Substitutions in an antibody Fv against a bacterial AtuA-like ferredoxin-fold domain-containing protein

The target, an AtuA-like ferredoxin-fold domain-containing protein, had this sequence: MSDRVNVRLVDVAHARSGDKGDTANVGVIALRPEWYDLLARELTVERVAGHFRGMIDGPVERFELPNLNALNFLLHGALDGGGTLSLKTDAQGKVYSTALLRMVLHVPADEAERLGLPAAGAA

The starting antibody Fv had these heavy and light chains: VH: EVQLVQSGAEVKKPGESLKISCKGSGYTGTNYIYGWVRQMPGKGLEWMGMIDLDILLTRYSPSFQGQVTISADKSITTAYLQWSSLKASDTAMYYCARTHKHSKSKAYSPWGQGTLVTVSS VL: DIVMTQTPLSSPVTLGQPASISCRSSQSLVDKDGKTMLSWLQQRPGQPPRLLIYKASDRESGVPDRFSGSGAGTDFTLKISRVEAEDVGVYYCMQSLRRRRTFGGGTKVEIK

Backbone model:
């Protein structure tokens, strides 16, 4: 049994998004190398898909890039009308990385302390 | 009781800006997706777009992309619909409606009372 | 986009008689879990839309049992078993299979 704390993803990672067809591509990079394993554990396909539930029409894929301390997500069915429309909606593509970074992780308090995570408050 | 309360009717001139609101009450939390729907005088319903209140992600109908801005303030459970430069053809009733993010039906309920926007010279 | 086609455009009905409204979608509205993502809305004169039926056949709370929905796949029907004066208005089908909702063109129910 462990108490949990809230950790905002934006405080532990950078994220950038791009477009290919109707798919949004979101790269997530740990701000510190020692935080990568936490991100890889917490940012599962299921959690990311749940985060965007109701807003995308297709599946989520994840690729791990541990040598860069990064995860890459493909959000299928995320953009309207494919590549040409995606270019006309550049601001909408960028909103996917911003939206992902709003995720809150619920981390065991002893782990958060050990890793030096910037906690947002008790869970 | 769960309600969506919209801002009052507006009378505007072409070229003016406008921001209308839709405030949820009678419930808590931000796991809701708000939709905006236009109804031109004597016409049917047109889906304009939506916003996830929790993550502030927006999606637009192609017909409205670039024509309006949808935004929200989740601290007060309020969604907004905004024009930078109104046209006479924007004269319509505007409704908001919501669905729970995890709804199995994704049906829109409840609906706001509507905001009548009149744009005339 | 999924195109929703309603017929008839107008349905004048004698009080107490049944009314039947059809909606056809350009593609199946069945989701990956087998749920039919179709709703029926009622808009009384001067009022906002109101949810009547969801998942093709489930009545929303507070909706009288004289309203029933049926259909699967692409062909759907809303029936009013005995039309009352308060049922006058325009009825819309709406699909929620896609995040981008689309509506039928509406069917006006009126008393003749």
């Amino acid at each position: 049994m462990s108490d949990r704390v809230n950790v905002r993803l934006v405080d532990v990672a950078h994220a950038r998004s791009g477009d290919k067809g109707d798919t949004a591509n979101v790269g997530v990079i740990a701000l510190r190398p020692e935080w990568y394993d936490l991100l890889a554990r917490e940012l599962t396909v299921e959690r990311v898909a749940g985060h965007f539930r109701g807003m995308i029409d297709g599946p989520v894929e994840r690729f791990e890039l541990p040598n860069l301390n990064a995860l890459n997500f493909l959000l299928h069915g995320a953009l309207d009308g494919g590549g040409t429309l995606s270019l006309k909606t550049d601001a909408q593509g960028k909103v996917y990385s911003t939206a992902l970074l709003r995720m809150v992780l619920h981390v065991p308090a002893d782990e958060a302390e050990r890793l030096g995570l910037p906690a947002a408050g008790a869970a | 009781e769960v309600q969506l309360v919209q801002s009052g009717a507006e009378v505007k001139k072409p070229g003016e800006s406008l921001k209308i609101s839709c405030k949820g009450s009678g419930y808590t939390g931000t796991n809701y997706i708000y939709g905006w729907v236009r109804q031109m005088p004597g016409k049917g319903l047109e889906w304009m777009g939506m916003i996830d209140l929790d993550i502030l992600l927006t999606r637009y109908s192609p017909s409205f992309q670039g024509q309006v801005t949808i935004s929200a303030d989740k601290s007060i459970t309020t969604a907004y619909l905004q024009w930078s430069s109104l046209k006479a053809s924007d004269t319509a009733m505007y409704y908001c409606a919501r669905t729970h993010k995890h709804s199995k039906s994704k049906a829109y309920s409840p609906w706001g009372q509507g905001t009548l926007v009149t744009v005339s010279s | 986009d999924i195109v929703m086609t309603q017929t008839p455009l107008s349905s004048p009905v004698t009080l107490g008689q049944p009314a039947s409204i059809s909606c056809r979608s350009s593609q199946s509205l069945v989701d990956k879990d087998g749920k039919t993502m179709l709703s029926w809305l009622q808009q009384r004169p001067g009022q906002p839309p109101r949810l009547l039926i969801y998942k093709a056949s489930d009545r929303e709370s507070g909706v009288p049992d004289r309203f029933s929905g049926s259909g699967a796949g692409t062909d759907f029907t809303l029936k009013i078993s005995r039309v009352e004066a308060e049922d006058v208005g325009v009825y819309y089908c709406m699909q929620s299979l896609r995040r981008r909702r689309t509506f039928g063109g509406g069917t006006k129910v009126e008393i003749k």

Numbering runs sequentially along each chain, and antibody residues are marked heavy or light. Every structure and binding effect here came from prediction rather than measurement.

The site combined helices and loops around target M55. Heavy I33, M50, D52 and L57 gathered around that methionine, while heavy I55 and L57, in CDR-H2, covered a largely hydrophobic patch of target H51, F52, V95, Y96 and A99. Charges bordered this centre. CDR-H3 met target R53, heavy L56 lay against target R102, and heavy R59 joined light R99 and R100 along the acidic edge formed by target D57 and D80. Each variant was compared with the best design so far, called the template.

We begin with heavy L57I, which ranked far worse than the starting design. The leucine had rested against target F52, M55, V95, Y96 and A99. With isoleucine, the model could not place the antibody reliably, leaving no new contacts to inspect. The two side chains are equal in size, but isoleucine branches closer to the backbone, so the patch was probably sensitive to shape. Leucine stayed.

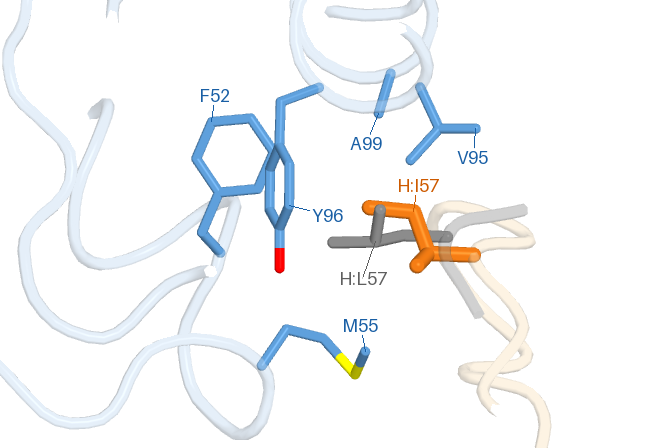
Heavy L57I beside target F52, M55, V95, Y96 and A99, with the old side chain gray, the new one orange and target residues blue. Only one of the repeated predictions is pictured each time, with dashes for its possible hydrogen bonds; the text counts only contacts that most of the models share.

With heavy K104D, in CDR-H3, predicted affinity increased, and this variant became the template. Neither lysine nor aspartate held a steady contact with the target, so direct contacts did not explain the gain. Reversing the charge may have suited a lysine-rich loop that had to approach the positive target R53.

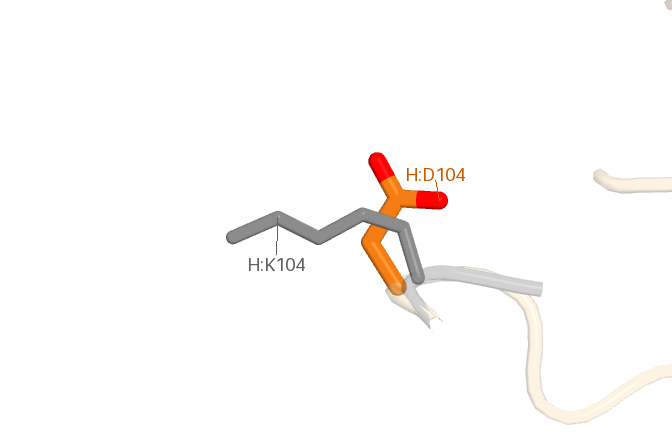
Heavy K104D, with no target residue close enough to be drawn.

Heavy D52T, in CDR-H2, was far less likely to bind, by the model, and was dropped. The aspartate had touched target M55, whereas the threonine variant yielded no dependable structure of the complex. One possibility is that threonine, branching right next to the backbone, crowded this position or disturbed the loop.

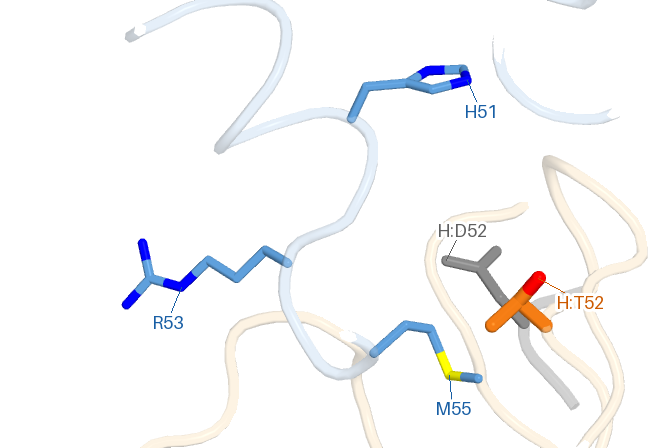
Heavy D52T with target H51, R53 and M55.

The next variant combined heavy D54E and heavy L57F, and predicted affinity fell sharply. Heavy D54 had made no lasting target contact, while heavy L57 had sat in the middle of the hydrophobic patch. The variant's binding geometry was too uncertain to interpret. An oversized phenylalanine ring is a reasonable suspect, but the effects of the two substitutions could not be separated. Neither was kept.

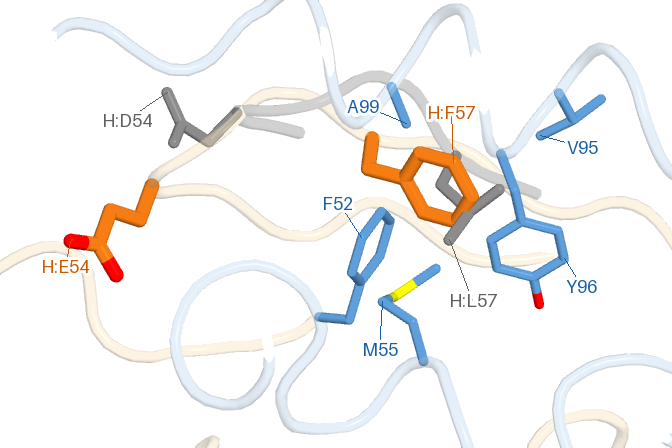
Heavy L57F and D54E with target F52, M55, V95, Y96 and A99.

Back in CDR-H3, heavy K106L ranked better and joined heavy K104D in the template. The lysine had only grazed target G54, but the leucine settled against target R53. Arginine has a hydrocarbon stretch beneath its charged tip, and leucine could plausibly use that surface without bringing another positive charge close.

Other contacts shifted too. Heavy K101 gained packing against target H51 and a backbone hydrogen bond to R53, while heavy H102 lost its hydrogen bond to that arginine. Heavy R59 came to rest on target Y96, giving up its packing on A78 and its hydrogen bond to the M55 backbone. The gain may have reflected this whole rearrangement.

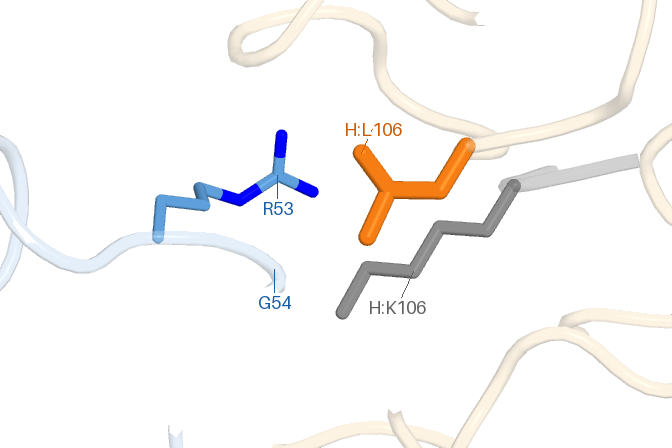
Heavy K106L beside target R53 and G54.

Heavy I55V shortened a CDR-H2 side chain by one carbon, and predicted affinity decreased. Isoleucine had reached target H51, F52 and A99; valine kept H51 and A99 but fell short of F52. Heavy K74 also ended up near the like-charged target R102. The extra carbon seemed useful for covering the aromatic part of the patch, and the template kept isoleucine.

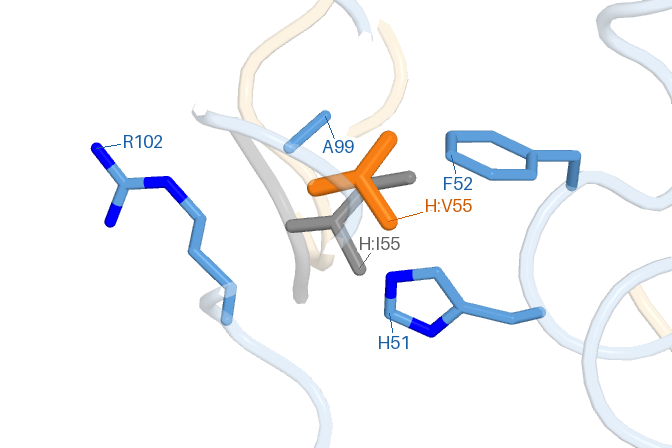
Heavy I55V with target H51, F52, A99 and R102.

Heavy L57A ranked far below the template. Alanine still touched target M55 but lost F52, V95, Y96 and A99, and a new contact between heavy Q65 and target K88 did not compensate. Taken with the isoleucine and phenylalanine variants, this suggested that the patch needed both the reach of leucine and its particular shape.

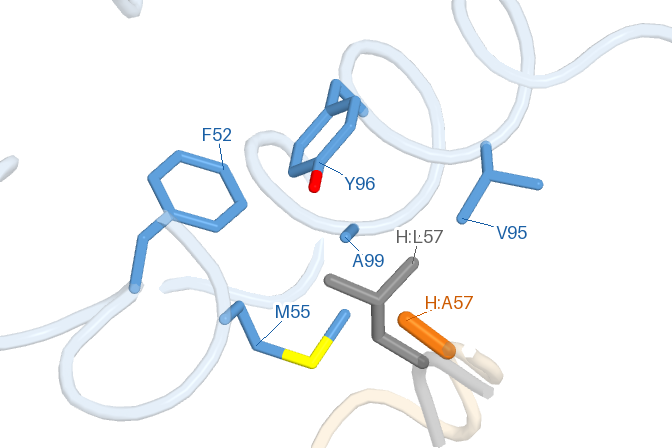
Heavy L57A with target F52, M55, V95, Y96 and A99.

Next door, heavy L56Q left predicted affinity about the same, so the template did not change. Glutamine lay against target R102 just as leucine had. This contact at the border of the site apparently accepted a polar side chain as readily as a hydrophobic one.

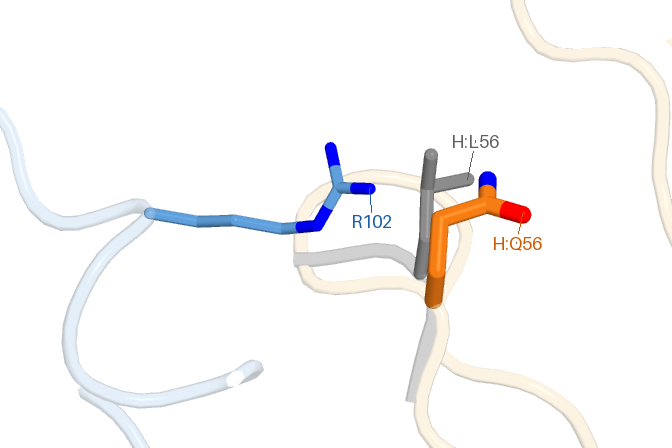
Heavy L56Q beside target R102.

Heavy D52S ranked about level with the template and was not carried forward. Serine preserved the contact that aspartate had made with target M55, so the negative charge appeared dispensable. Recall that threonine, just a methyl group larger than serine, had fared far worse on an earlier template. That comparison pointed to branching as the likely difficulty.

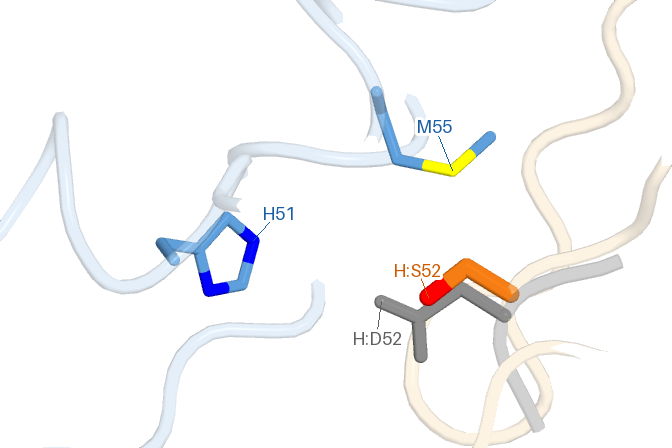
Heavy D52S with target H51 and M55.

Heavy D104Y made the antibody less likely to bind, by the model, and aspartate stayed. In this template the aspartate only brushed target R53, and tyrosine did the same, so the contacts offered little explanation. Aspartate had now outranked both a positive and a neutral residue here, consistent with a longer-range benefit from negative charge, although an effect on loop shape was also possible.

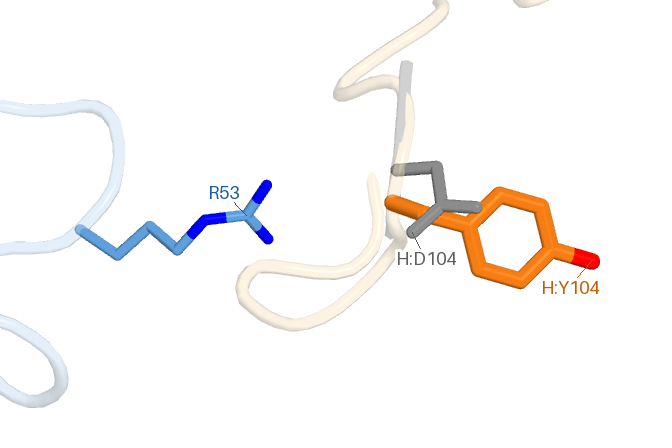
Heavy D104Y near target R53.

In CDR-L3, light R98Y and light R99E were made together, and predicted affinity decreased greatly. Light Y98 kept the arginine's contact with target D57. Light R99 had formed salt bridges with target D57 and D80, touched M55 and hydrogen-bonded to the G77 backbone. Glutamate lost these, retaining only the backbone hydrogen bond to D57, and put its negative charge near both aspartates. Meanwhile, heavy R59 regained its hydrogen bond to the target M55 backbone and stopped packing against Y96. Repulsion at the acidic edge was a likely cause, though light R98Y could have contributed. The pair was discarded.

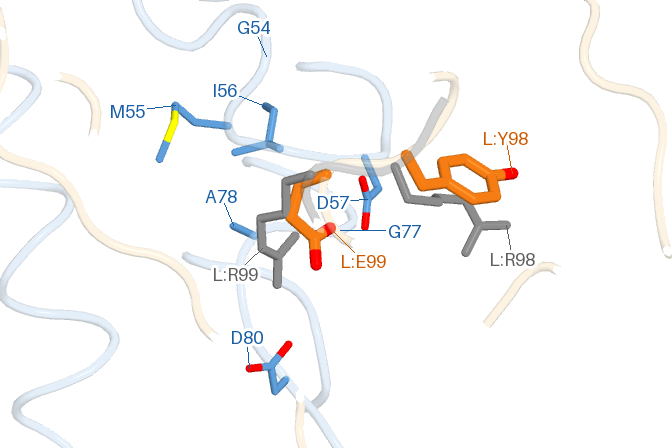
Light R99E and R98Y with target residues including M55, D57, G77 and D80.

With heavy L56N, the antibody was about as likely to bind as the template, by the model. Asparagine maintained the contact with target R102, and heavy K74 moved near that same positive residue at no evident net cost. Leucine remained, but both amide side chains had now indicated a tolerant position.

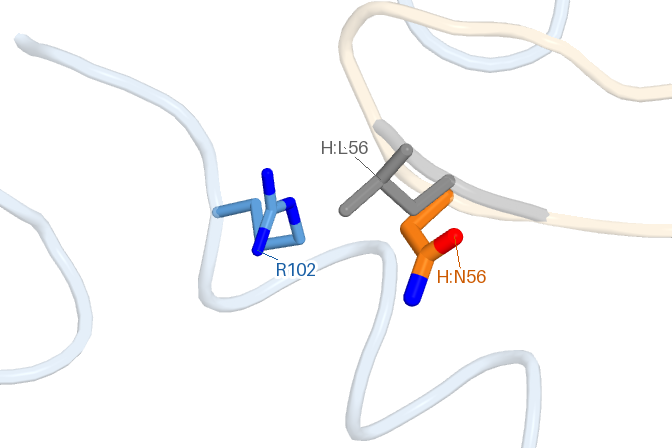
Heavy L56N beside target R102.

Heavy H102F together with light R99A increased predicted affinity, and both entered the template. In CDR-H3, the histidine had been touching target G50, while phenylalanine reached both G50 and R53. An aromatic face can sit favorably against arginine, which may have helped. Light A99 kept the contact with target M55 and the backbone hydrogen bond to D57, but surrendered the salt bridges to D57 and D80 and the hydrogen bond to G77.

Notice what happened nearby. Heavy R59 gained hydrogen bonds to the backbones of target M55 and G77 while losing its packing on Y96, so it may have taken over part of the departed arginine's role. Neither substitution was tested alone, and neither can take the credit. Still, the light R99 salt bridges were dispensable in this combination, which suggested that their loss alone might not explain the glutamate variant.

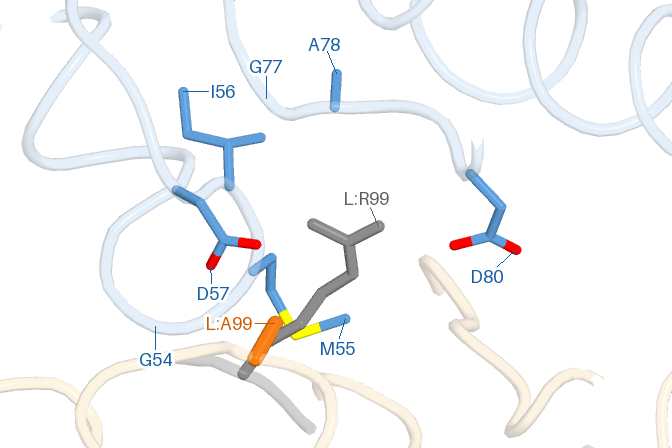
Light R99A with target residues including M55, D57, G77 and D80.

Pairing heavy D54Y with heavy F102Y left the ranking essentially unchanged. Heavy D54 had scarcely reached target R102, whereas tyrosine hydrogen-bonded to its backbone. Heavy Y102 stayed against target G50 and R53 and added a hydrogen bond to the G50 backbone, while heavy R59 lost its packing on target M55. The new bonds may simply have replaced bonds to water, bringing little net benefit. The template stood.

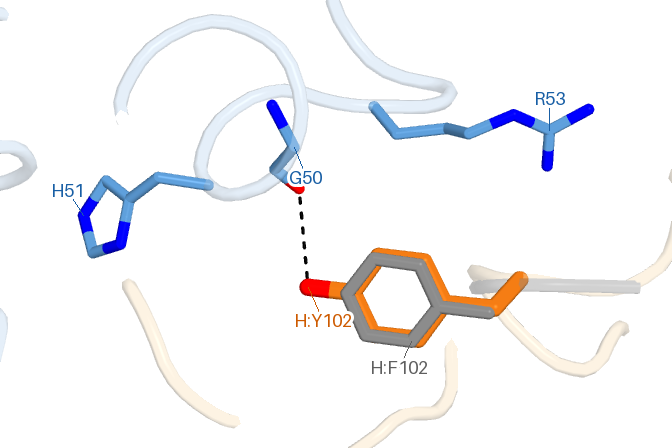
Heavy F102Y with target G50, H51 and R53.

Heavy F102Y was then combined with light K35N, in CDR-L1, and predicted affinity held about steady. The tyrosine again kept the ring contacts with target G50 and R53 and bonded to the G50 backbone. Neither residue at light position 35 made a persistent target contact. The pair was not adopted, and the two tyrosine variants suggested that either aromatic ring could serve at heavy position 102.

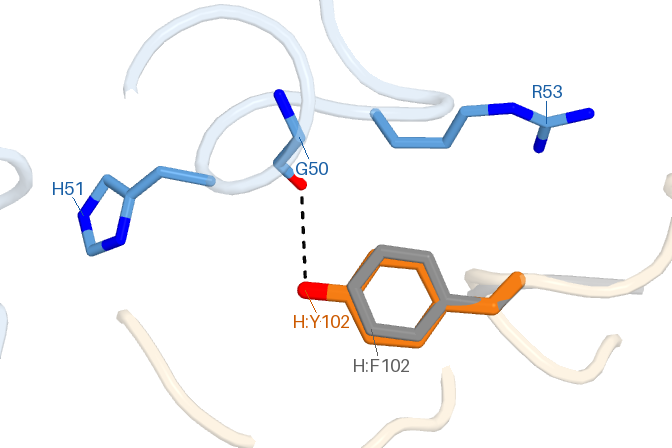
Heavy F102Y beside target G50, H51 and R53.

The variant carrying heavy R59Y and light R101I ranked far worse and was set aside. In CDR-H2, heavy R59 had made a salt bridge with target D80, hydrogen-bonded to the M55 and G77 backbones and leaned on M55. Tyrosine merely rested against D80. In CDR-L3, light R101 had been in marginal contact with target G54, and isoleucine had no steady partner. Loss of the heavy R59 network was the more visible explanation, but the light substitution also removed a positive charge and might have altered its loop.

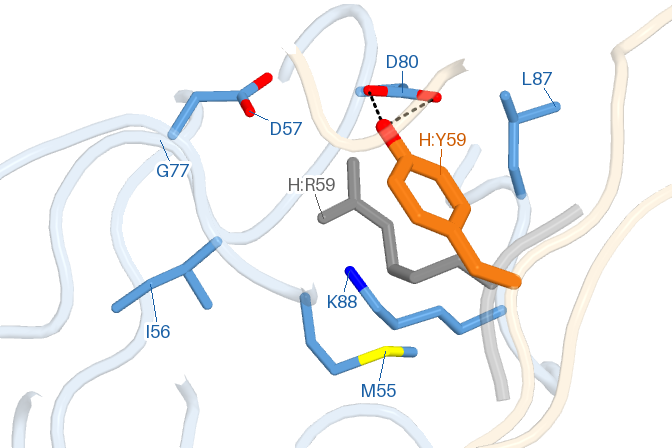
Heavy R59Y with target residues including M55, D57, G77 and D80.

Heavy R59W, made alone, was less likely to bind, by the model. Tryptophan kept a hydrogen bond to the target M55 backbone and spread across M55, A78 and D80, while heavy Q65 picked up a contact with target L87. However, the salt bridge to D80 and the hydrogen bond to G77 were gone. Broader packing apparently could not replace the charge and hydrogen bonding of arginine, which stayed.

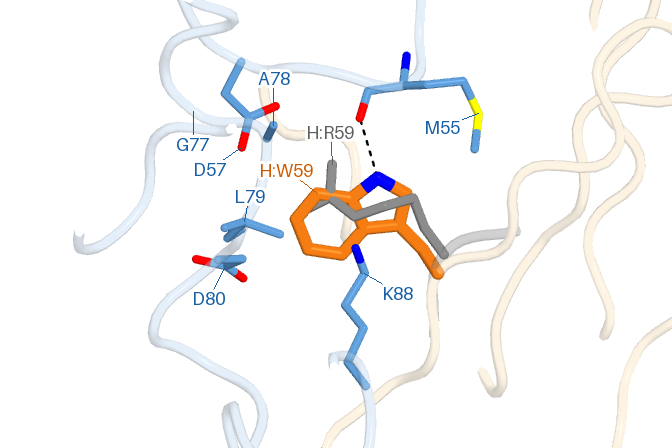
Heavy R59W with target residues including M55, G77, A78 and D80.

The best design overall therefore carried heavy H102F, K104D and K106L, with light R99A. It ranked far better than the start, and its interface was predicted with confidence.

Its sequence was: VH: EVQLVQSGAEVKKPGESLKISCKGSGYTGTNYIYGWVRQMPGKGLEWMGMIDLDILLTRYSPSFQGQVTISADKSITTAYLQWSSLKASDTAMYYCARTHKFSDSLAYSPWGQGTLVTVSS VL: DIVMTQTPLSSPVTLGQPASISCRSSQSLVDKDGKTMLSWLQQRPGQPPRLLIYKASDRESGVPDRFSGSGAGTDFTLKISRVEAEDVGVYYCMQSLRARRTFGGGTKVEIK

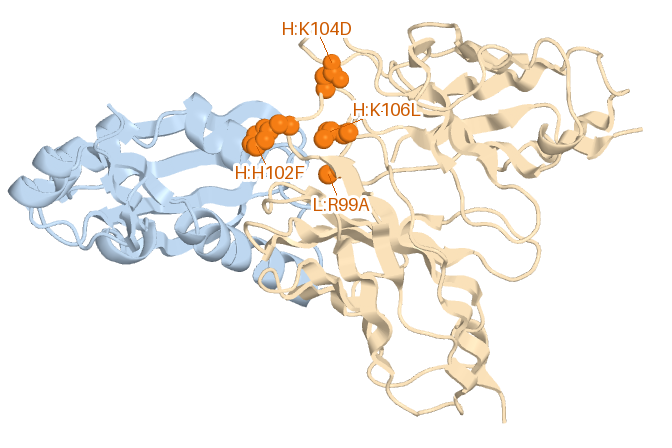
The whole final complex, with the target pale blue, the antibody pale orange and side chains that differ from the start shown as orange spheres.

So what did this target want from a binder? At the centre, the predictions favored closely fitted aliphatic side chains: heavy L57 against target F52, M55, V95 and Y96, and heavy I55 against target H51, F52 and A99. Heavy I33 and M50 also bordered target M55 but were never varied. Heavy position 52 accepted aspartate or serine, and heavy position 56 accepted leucine, glutamine or asparagine.

Around target R53, the predictions favored a less positive CDR-H3, with aspartate at heavy position 104 and leucine at 106. The best-ranked designs also paired an aromatic ring at heavy position 102 with a small, neutral alanine at light position 99. At the acidic edge, the preference was for heavy R59, linking target D80 with the nearby backbone, while light R98 and R100 remained against target D57 and D80.

The predictions argued against shrinking or reshaping heavy L57, shortening heavy I55, placing threonine at heavy position 52, exchanging heavy R59 for an aromatic residue and, probably, bringing negative charge close to target D57 and D80.